# Redesigning a nanobody against a bacterial HPr domain-containing protein

The target is an HPr domain-containing protein from bacteria.

Target sequence: MQDSVTRKYVILLDAGVHVRTALTISKLSEKFESKLFIGKDGEEISFDSPLGLLTLGISKGDEISVRIQGVDSLELARAFDKLVEENFGE

Starting nanobody: QVQLQESGGGLVQAGGSLRLSCAASGYSISSLDTGWYRQAPGKEREFVAAILTSGSTYYADSVKGRFTISRDNAKNTVYLQMNSLKPEDTAVYYCAAAENIYRGLDYWGQGTQVTVSS

Co-folded model of the target and the binder:
Amino acid sequence: MQDSVTRKYVILLDAGVHVRTALTISKLSEKFESKLFIGKDGEEISFDSPLGLLTLGISKGDEISVRIQGVDSLELARAFDKLVEENFGE
Amino acid sequence: QVQLQESGGGLVQAGGSLRLSCAASGYSISSLDTGWYRQAPGKEREFVAAILTSGSTYYADSVKGRFTISRDNAKNTVYLQMNSLKPEDTAVYYCAAAENIYRGLDYWGQGTQVTVSS
Repeated sequence: MQDSVTRKYVILLDAGVHVRTALTISKLSEKFESKLFIGKDGEEISFDSPLGLLTLGISKGDEISVRIQGVDSLELARAFDKLVEENFGE
Repeated sequence: QVQLQESGGGLVQAGGSLRLSCAASGYSISSLDTGWYRQAPGKEREFVAAILTSGSTYYADSVKGRFTISRDNAKNTVYLQMNSLKPEDTAVYYCAAAENIYRGLDYWGQGTQVTVSS
């Protein structure tokens, strides 16, 4: 069985997704085996580094998709849900 | 089942004002995070403003200081007061809502046209 979870989020950071936000996501993802794929407006990137995420140009109010693929995908999804609700600690 | 109905759009001269309304049915607006988005021809839909159940408000930089979002729980309605309107504000304005906006928007209205002439 393929372990995959997809989530939608609205980003409410004043400056949108920036370097600190991307680093916070990277630090979270390091705790899990699953891979993140982040998309906006039909364009999806594999989250391999913080720099790649910045190319999506995610602004305040944008809806993003997050596809999480791996054996612990549900656990990472729950952690990501919480991170977004905390507005990435910012 | 939540239904959202926008109203208050129309044609207005630059510098003028309009107030948009988003009336909710099937759910209490006091329990919904509610936002306004807009889409101009040939452009991506963009964020305008949001009001969360907590009362916290958020605005796109392009409308900050000109637009005000508010909620009237007794009328089950969210408002967008648009002042100092510019031709660039011309768009279809959509009301959207969710029980938790951070988890994405669940409900959308059909939109109301705002046209700002020079």

Every structure here is computed, and every outcome is a predicted change in binding, not a measured one. Residues are numbered sequentially along each chain as shown.

## 1. L52I/R103K

The first round pairs two swaps in the binder's loops. L52, in CDR2, only grazes the target's L12. R103, in CDR3, lies against the target's Y9 and D81, forms a salt bridge with D81, and has a like charge nearby in the target's R7.

The pair comes out far behind the starting design in the prediction, so the start remains the current lead. The model settles on no reliable pose, leaving no new contacts to read. Both swaps are conservative, and K103 even keeps the positive charge, so the known contacts don't explain so large a drop.

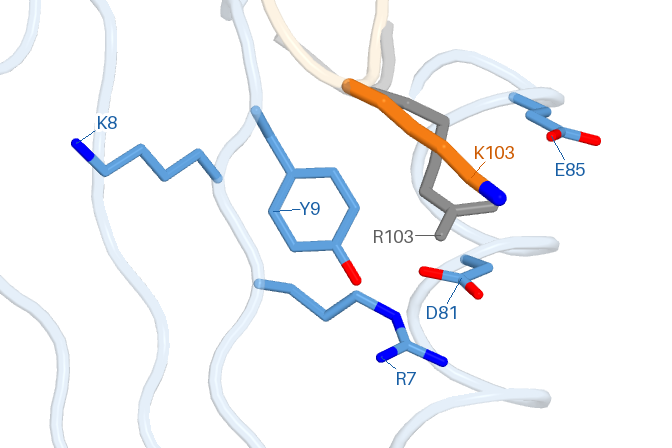
The R103K swap, with the old side chain in gray, the new one in orange and the target's residues, including R7, Y9 and D81, in blue. The close-ups each come from a single predicted structure, whose polar contacts are dashed; the text follows the consensus of the predictions, so the two can differ.

## 2. Y102N/G104P

Both swaps fall in CDR3. The binder's Y102 pairs backbone to backbone with the target's V10, while its side chain covers L12, V84 and E85. G104 sits close to K8, Y9, V10 and E63 without pressing on any of them.

In the prediction this version lands far behind, and the lead is unchanged. Its placement on the target is too uncertain to compare contacts. Asparagine is much smaller than tyrosine and proline is rigid, so either swap could plausibly disturb the loop; the round can't say which matters more.

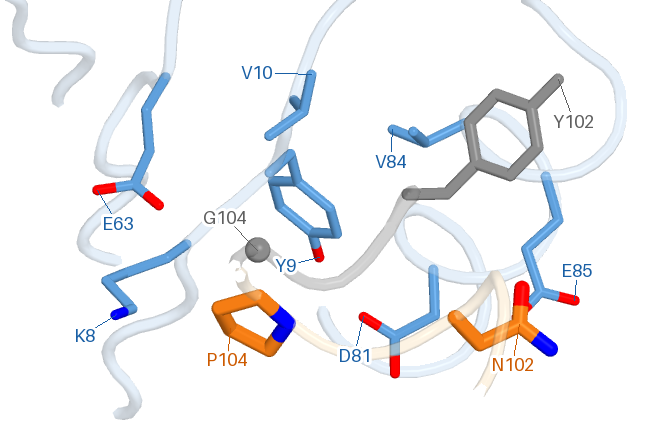
Y102N and G104P laid onto the earlier design's pose, near the target's V10, V84 and E85.

## 3. Y58W/R103V

Y58, in CDR2, rests on the target's L12. R103 is again the arginine that pairs with D81 and covers Y9. One swap enlarges an aromatic side chain; the other replaces a long, charged one with something short and greasy.

Far behind once more, says the prediction, and the starting design stays in front. No trustworthy pose emerges. A likely contributor is V103, which is too small to cover what arginine covered and has no charge to offer D81. W58 can't be judged separately here.

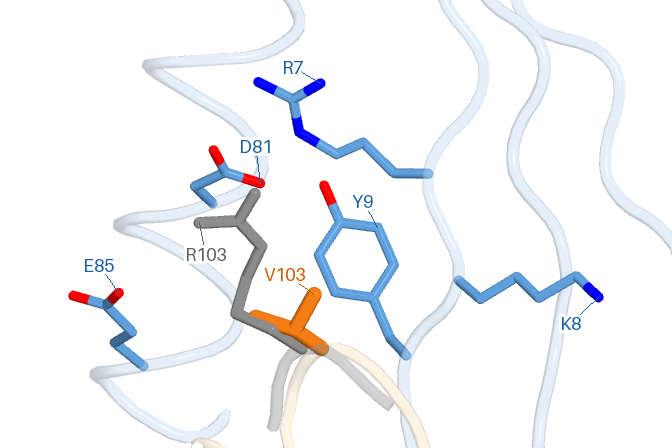
The R103V swap beside the target's Y9 and D81.

## 4. Y58V/Y59E

These neighbors are both in CDR2. Y58 rests on the target's L12, while Y59 uses its backbone to hydrogen-bond with K60.

The result is a draw: the pair comes out about level with the current lead in the prediction, and it is not carried forward. V58 now leans on K60 instead of L12. E59 keeps the backbone hydrogen bond, and the binder's nearby D61 gains a salt bridge with K60. The losses and gains may roughly cancel. Position 59 probably tolerates the change because its contact comes from the backbone, not the side chain.

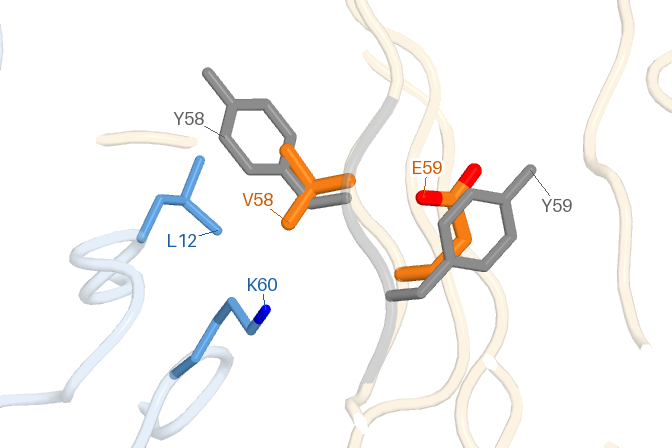
Y58V and Y59E beside the target's L12 and K60.

## 5. L52G/Y102L

L52 still does little more than graze the target's L12. Y102 still pairs with V10 through its backbone and covers L12, V84 and E85 with its ring. The swaps remove one side chain entirely and trade the other for a smaller, purely greasy one.

This version falls far behind in the prediction, and the lead holds. The modelled complex is too unsure to show what replaces the old contacts. Leucine lacks tyrosine's polar group, which may matter beside the charged E85, though G52 could share the blame.

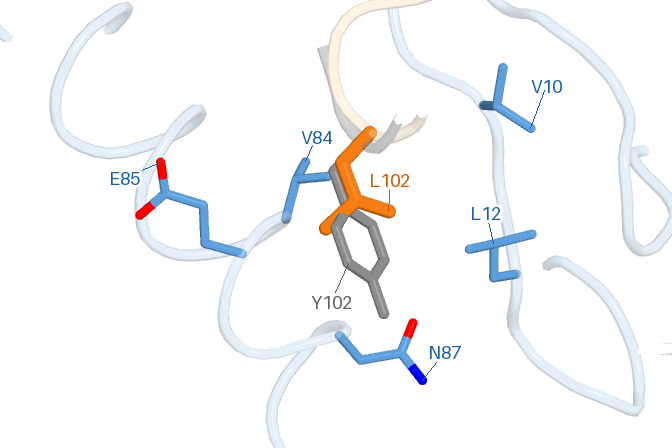
The Y102L swap near the target's V10, L12, V84 and E85.

## 6. Y58G/Y102W

Here Y58 loses the side chain that rests on the target's L12, and Y102, with its contacts to V10, L12, V84 and E85, becomes a larger aromatic.

The prediction puts the pair far behind the current lead, which stays put. Again there is no dependable pose. Glycine has no side chain with which to cover L12, a plausible reason for at least part of the loss. Whether W102 helps or hurts by itself remains open.

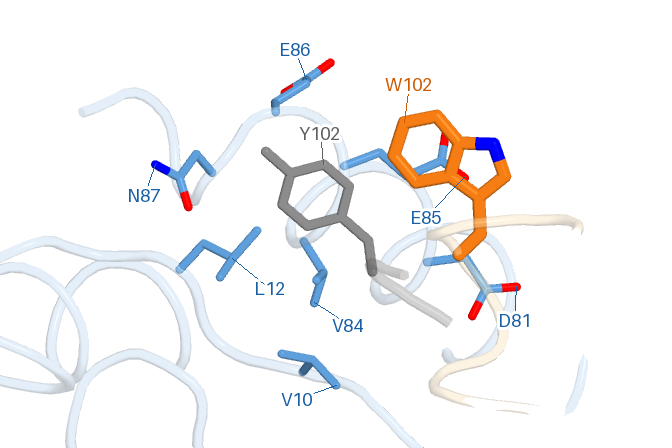
Y102W laid onto the earlier design's pose, near the target's L12, V84 and E85.

## 7. Y58K/G104A

Y58 changes from an aromatic that covers the target's L12 to a positively charged lysine. G104, lying close to K8, Y9, V10 and E63, gains the smallest possible side chain.

Despite the modest change at 104, the pair comes out far behind in the prediction, and the starting design still leads. The pose can't be relied on. K58 would put a positive charge near the target's K60 and a polar end near greasy L12, probably a poor match, but A104 can't be cleared.

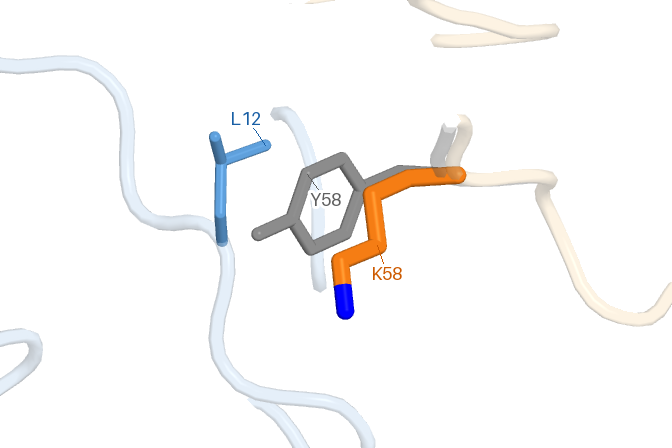
Y58K laid onto the earlier design's pose, beside the target's L12.

## 8. Y59D/Y102R

Y59 offers its backbone to the target's K60, and Y102 joins V10 through its backbone while covering L12, V84 and E85. The swaps bring in a negative charge at 59 and a positive one at 102.

This pair comes out ahead in the prediction and becomes the current lead. D59 keeps the backbone bond to K60. R102 keeps the pairing with V10 and the cover over L12 and V84, and adds a hydrogen bond to N87. Y58 now also touches K60, while L105 loses a backbone hydrogen bond to E63. Arginine's positive charge probably suits a surface that includes E85, although D59 arrived in the same round.

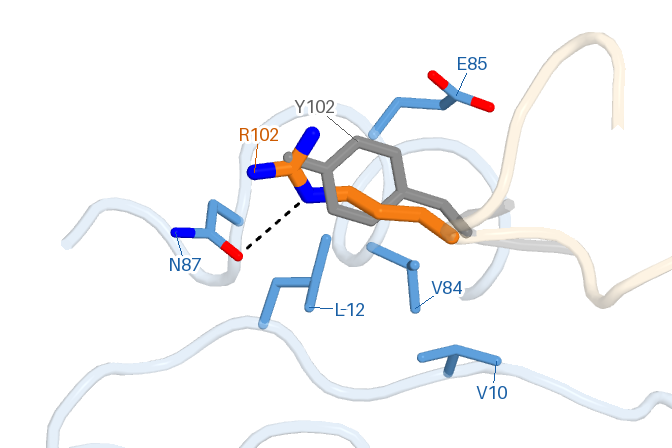
The Y102R swap near the target's V10, L12, V84 and N87.

## 9. I101F/L105H

From the new lead, two greasy CDR3 residues change. I101 and L105 both rest on the target's V10.

The prediction drops this version far behind, so D59 and R102 stay in the lead without these additions. F101 now has only a loose touch on V10. H105 stays against V10 and even regains the backbone bond to E63, while the binder's E44 loses its contact with D41. The weaker hold of F101 is a possible cause, but these contacts don't fully account for such a large fall.

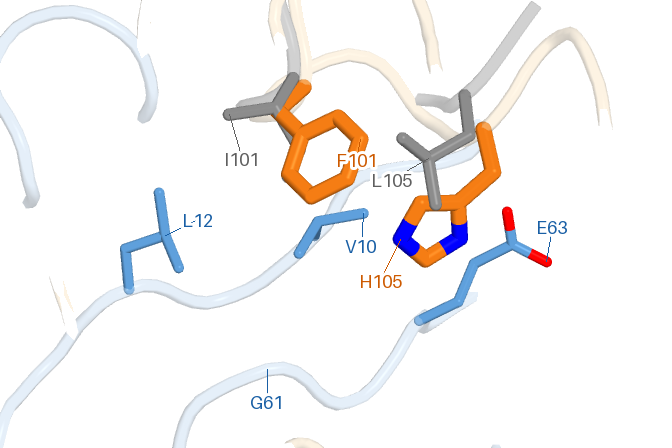
I101F and L105H near the target's V10 and E63.

## 10. D59S/R103K/G104P

Three swaps come together. D59 holds K60 through its backbone, R103 forms the salt bridge with D81 and covers Y9, and G104 lies lightly near K8, Y9, V10 and E63.

Far behind is the verdict of the prediction, and the current lead survives. No firm pose is available. Proline's rigidity may be hard to fit at 104, but three simultaneous changes leave the cause unresolved.

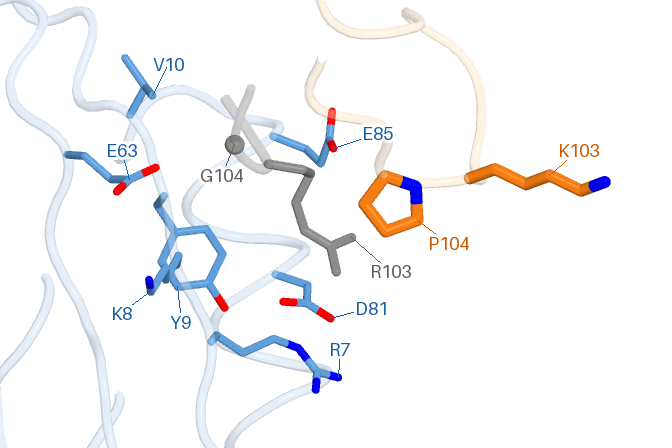
R103K and G104P laid onto the earlier design's pose, near the target's Y9, E63 and D81.

## 11. I101L/R102D

I101 rests on the target's V10. Its neighbor R102 pairs with V10 through the backbone, covers L12 and V84, and hydrogen-bonds to N87. The first swap only reshapes a greasy side chain; the second reverses a charge.

The pair comes out far behind in the prediction and is dropped. Its contacts can't be read with any confidence. D102 would place a negative charge near the target's E85, where repulsion is likely, though L101 was not tested alone.

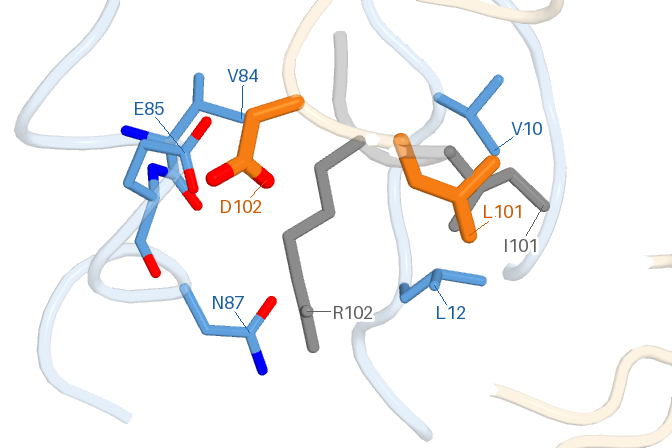
I101L and R102D laid onto the earlier design's pose, near the target's V10, V84 and E85.

## 12. N100D/G104S

N100, in CDR3, hydrogen-bonds to the target's E85. G104 remains the light neighbor of K8, Y9, V10 and E63. One swap adds a negative charge, the other a small polar side chain.

This version, too, is predicted to sit far behind the current lead, which doesn't change. The model offers no clear replacement contacts. D100 would face E85 with a matching negative charge, a likely penalty, but S104 may contribute.

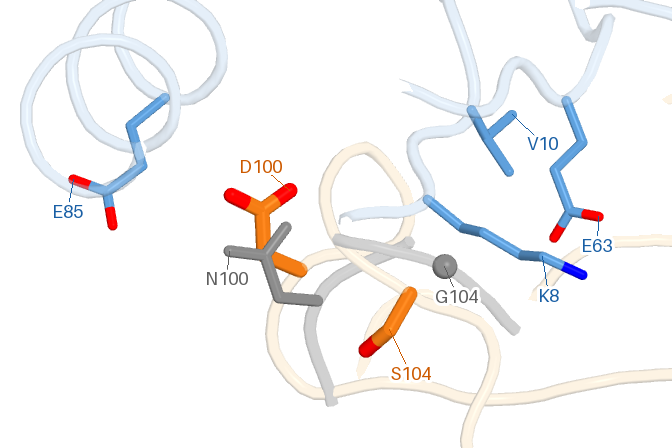
N100D and G104S near the target's E63 and E85.

## 13. L52K/D59Y/R103F

L52 now rests on the target's L12, D59 holds K60 through its backbone, and R103 covers Y9 and D81 while bridging to D81. The swap at 59 restores the starting tyrosine.

The trio comes out ahead in the prediction and becomes the current lead. K52 makes no lasting contact with the target, and Y59 keeps the backbone bond to K60. F103 gives up the salt bridge but still covers Y9 and D81, while Y58 lets go of K60. Phenylalanine can lie against aromatic Y9 without bringing a positive charge near R7, a plausible benefit that this round doesn't isolate.

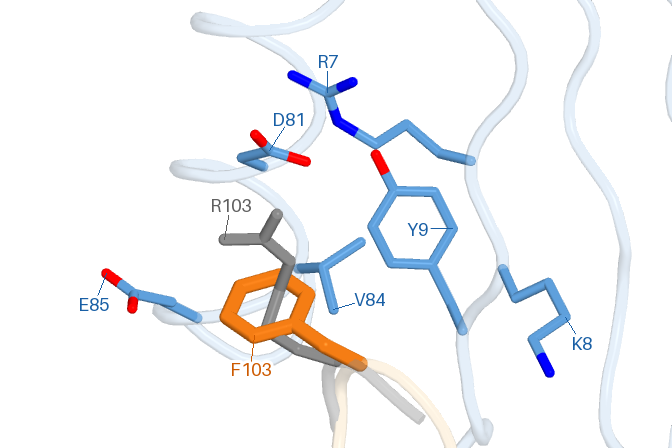
The R103F swap beside the target's R7, Y9 and D81.

## 14. Y58W/F103M

Y58 rests on the target's L12, and F103 on Y9 and D81. Tryptophan returns at 58, this time alongside a flexible, greasy methionine at 103.

Together they come out ahead in the prediction, and both are carried forward. W58 covers L12 and K60. M103 stays on Y9 but trades D81 for V84 and E85, while R102 loses its contacts with N87. Tryptophan's larger greasy surface probably suits L12, though M103 may be responsible for some or all of the gain.

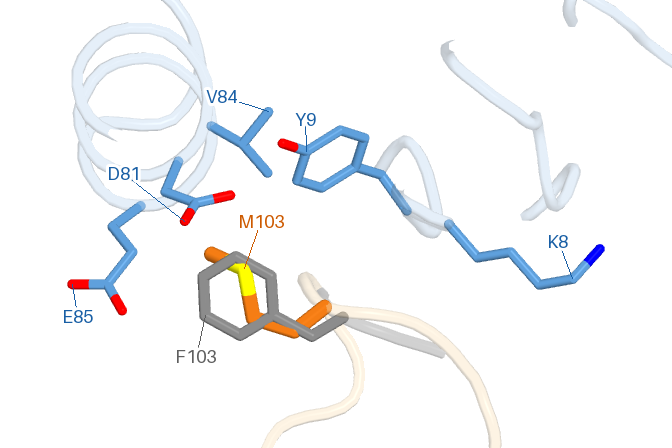
The F103M swap near the target's Y9, V84 and E85.

## 15. I101F/G104W

I101 still rests on the target's V10, and G104 still sits lightly beside K8, Y9, V10 and E63. Both positions receive large aromatics.

The prediction places this pair far behind, leaving the current lead intact. No believable pose comes with it. Tryptophan is a great deal to fit where glycine had been, so crowding is a reasonable guess, with F101 a possible partner in the loss.

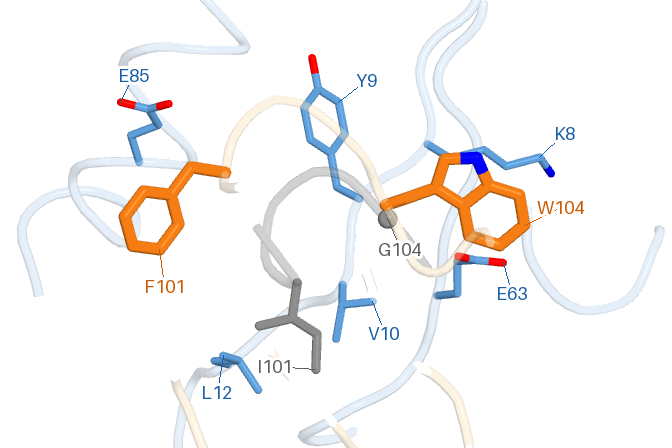
I101F and G104W laid onto the earlier design's pose, near the target's Y9, V10 and E63.

## 16. M103W/G104D

M103 covers the target's Y9, V84 and E85, next to the lightly placed G104. The swaps bring a bulky aromatic to one position and a negative charge to the other.

They come out far behind in the prediction and are not kept. The pose is again too doubtful for a contact comparison. D104 would bring its negative charge near the target's E63, which may be unfavorable, but W103 could equally be at fault.

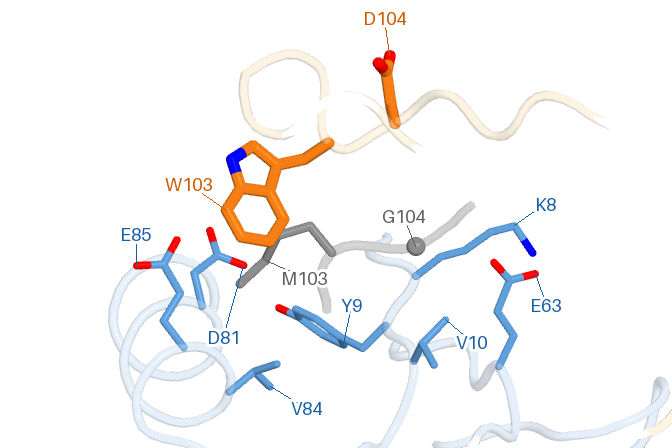
M103W and G104D laid onto the earlier design's pose, near the target's Y9, E63 and E85.

## The final design

The best design is the lead from round 14. It differs from the start by L52K/Y58W/Y102R/R103M and is predicted to bind far better than the starting nanobody.

Final nanobody: QVQLQESGGGLVQAGGSLRLSCAASGYSISSLDTGWYRQAPGKEREFVAAIKTSGSTWYADSVKGRFTISRDNAKNTVYLQMNSLKPEDTAVYYCAAAENIRMGLDYWGQGTQVTVSS

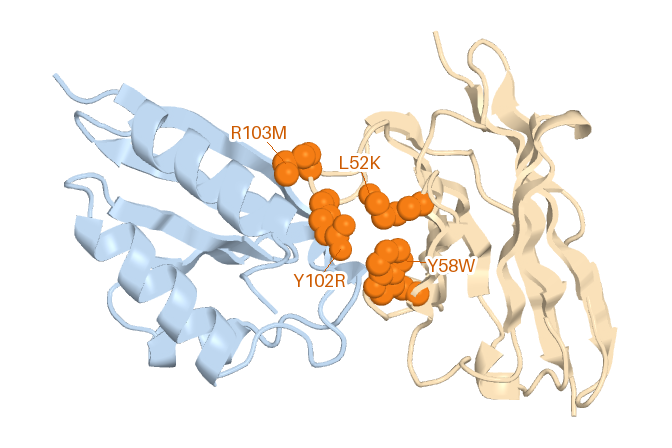
The whole final complex, with the target in pale blue, the binder in pale orange and the changed side chains as orange spheres.

## What this target wants from a binder

The predictions favor a greasy CDR3 grip on the target's V10, Y9 and V84, supported by CDR2 contacts with L12 and K60.

At 58, they favor a broad aromatic over L12: tryptophan is in the final design, though it also appeared in a losing pair. Glycine and lysine are poor bets, while valine held level. At 59, the backbone bond to K60 survives several side chains, so the choice there looks fairly open. At 52, lysine is accepted without making a clear contact of its own.

At 102, arginine is the favored choice near E85; aspartate, asparagine, leucine and tryptophan all appeared in losing combinations. At 103, a sizable greasy side chain such as methionine or phenylalanine looks better than valine or lysine, but tryptophan may be too much.

Keep I101 and L105 on V10, and keep G104: every replacement there fell far behind, though always with another swap. Avoid adding negative charge near E85, including at 100. Because nearly all of these swaps were tested in company, these are leanings to test, not rules.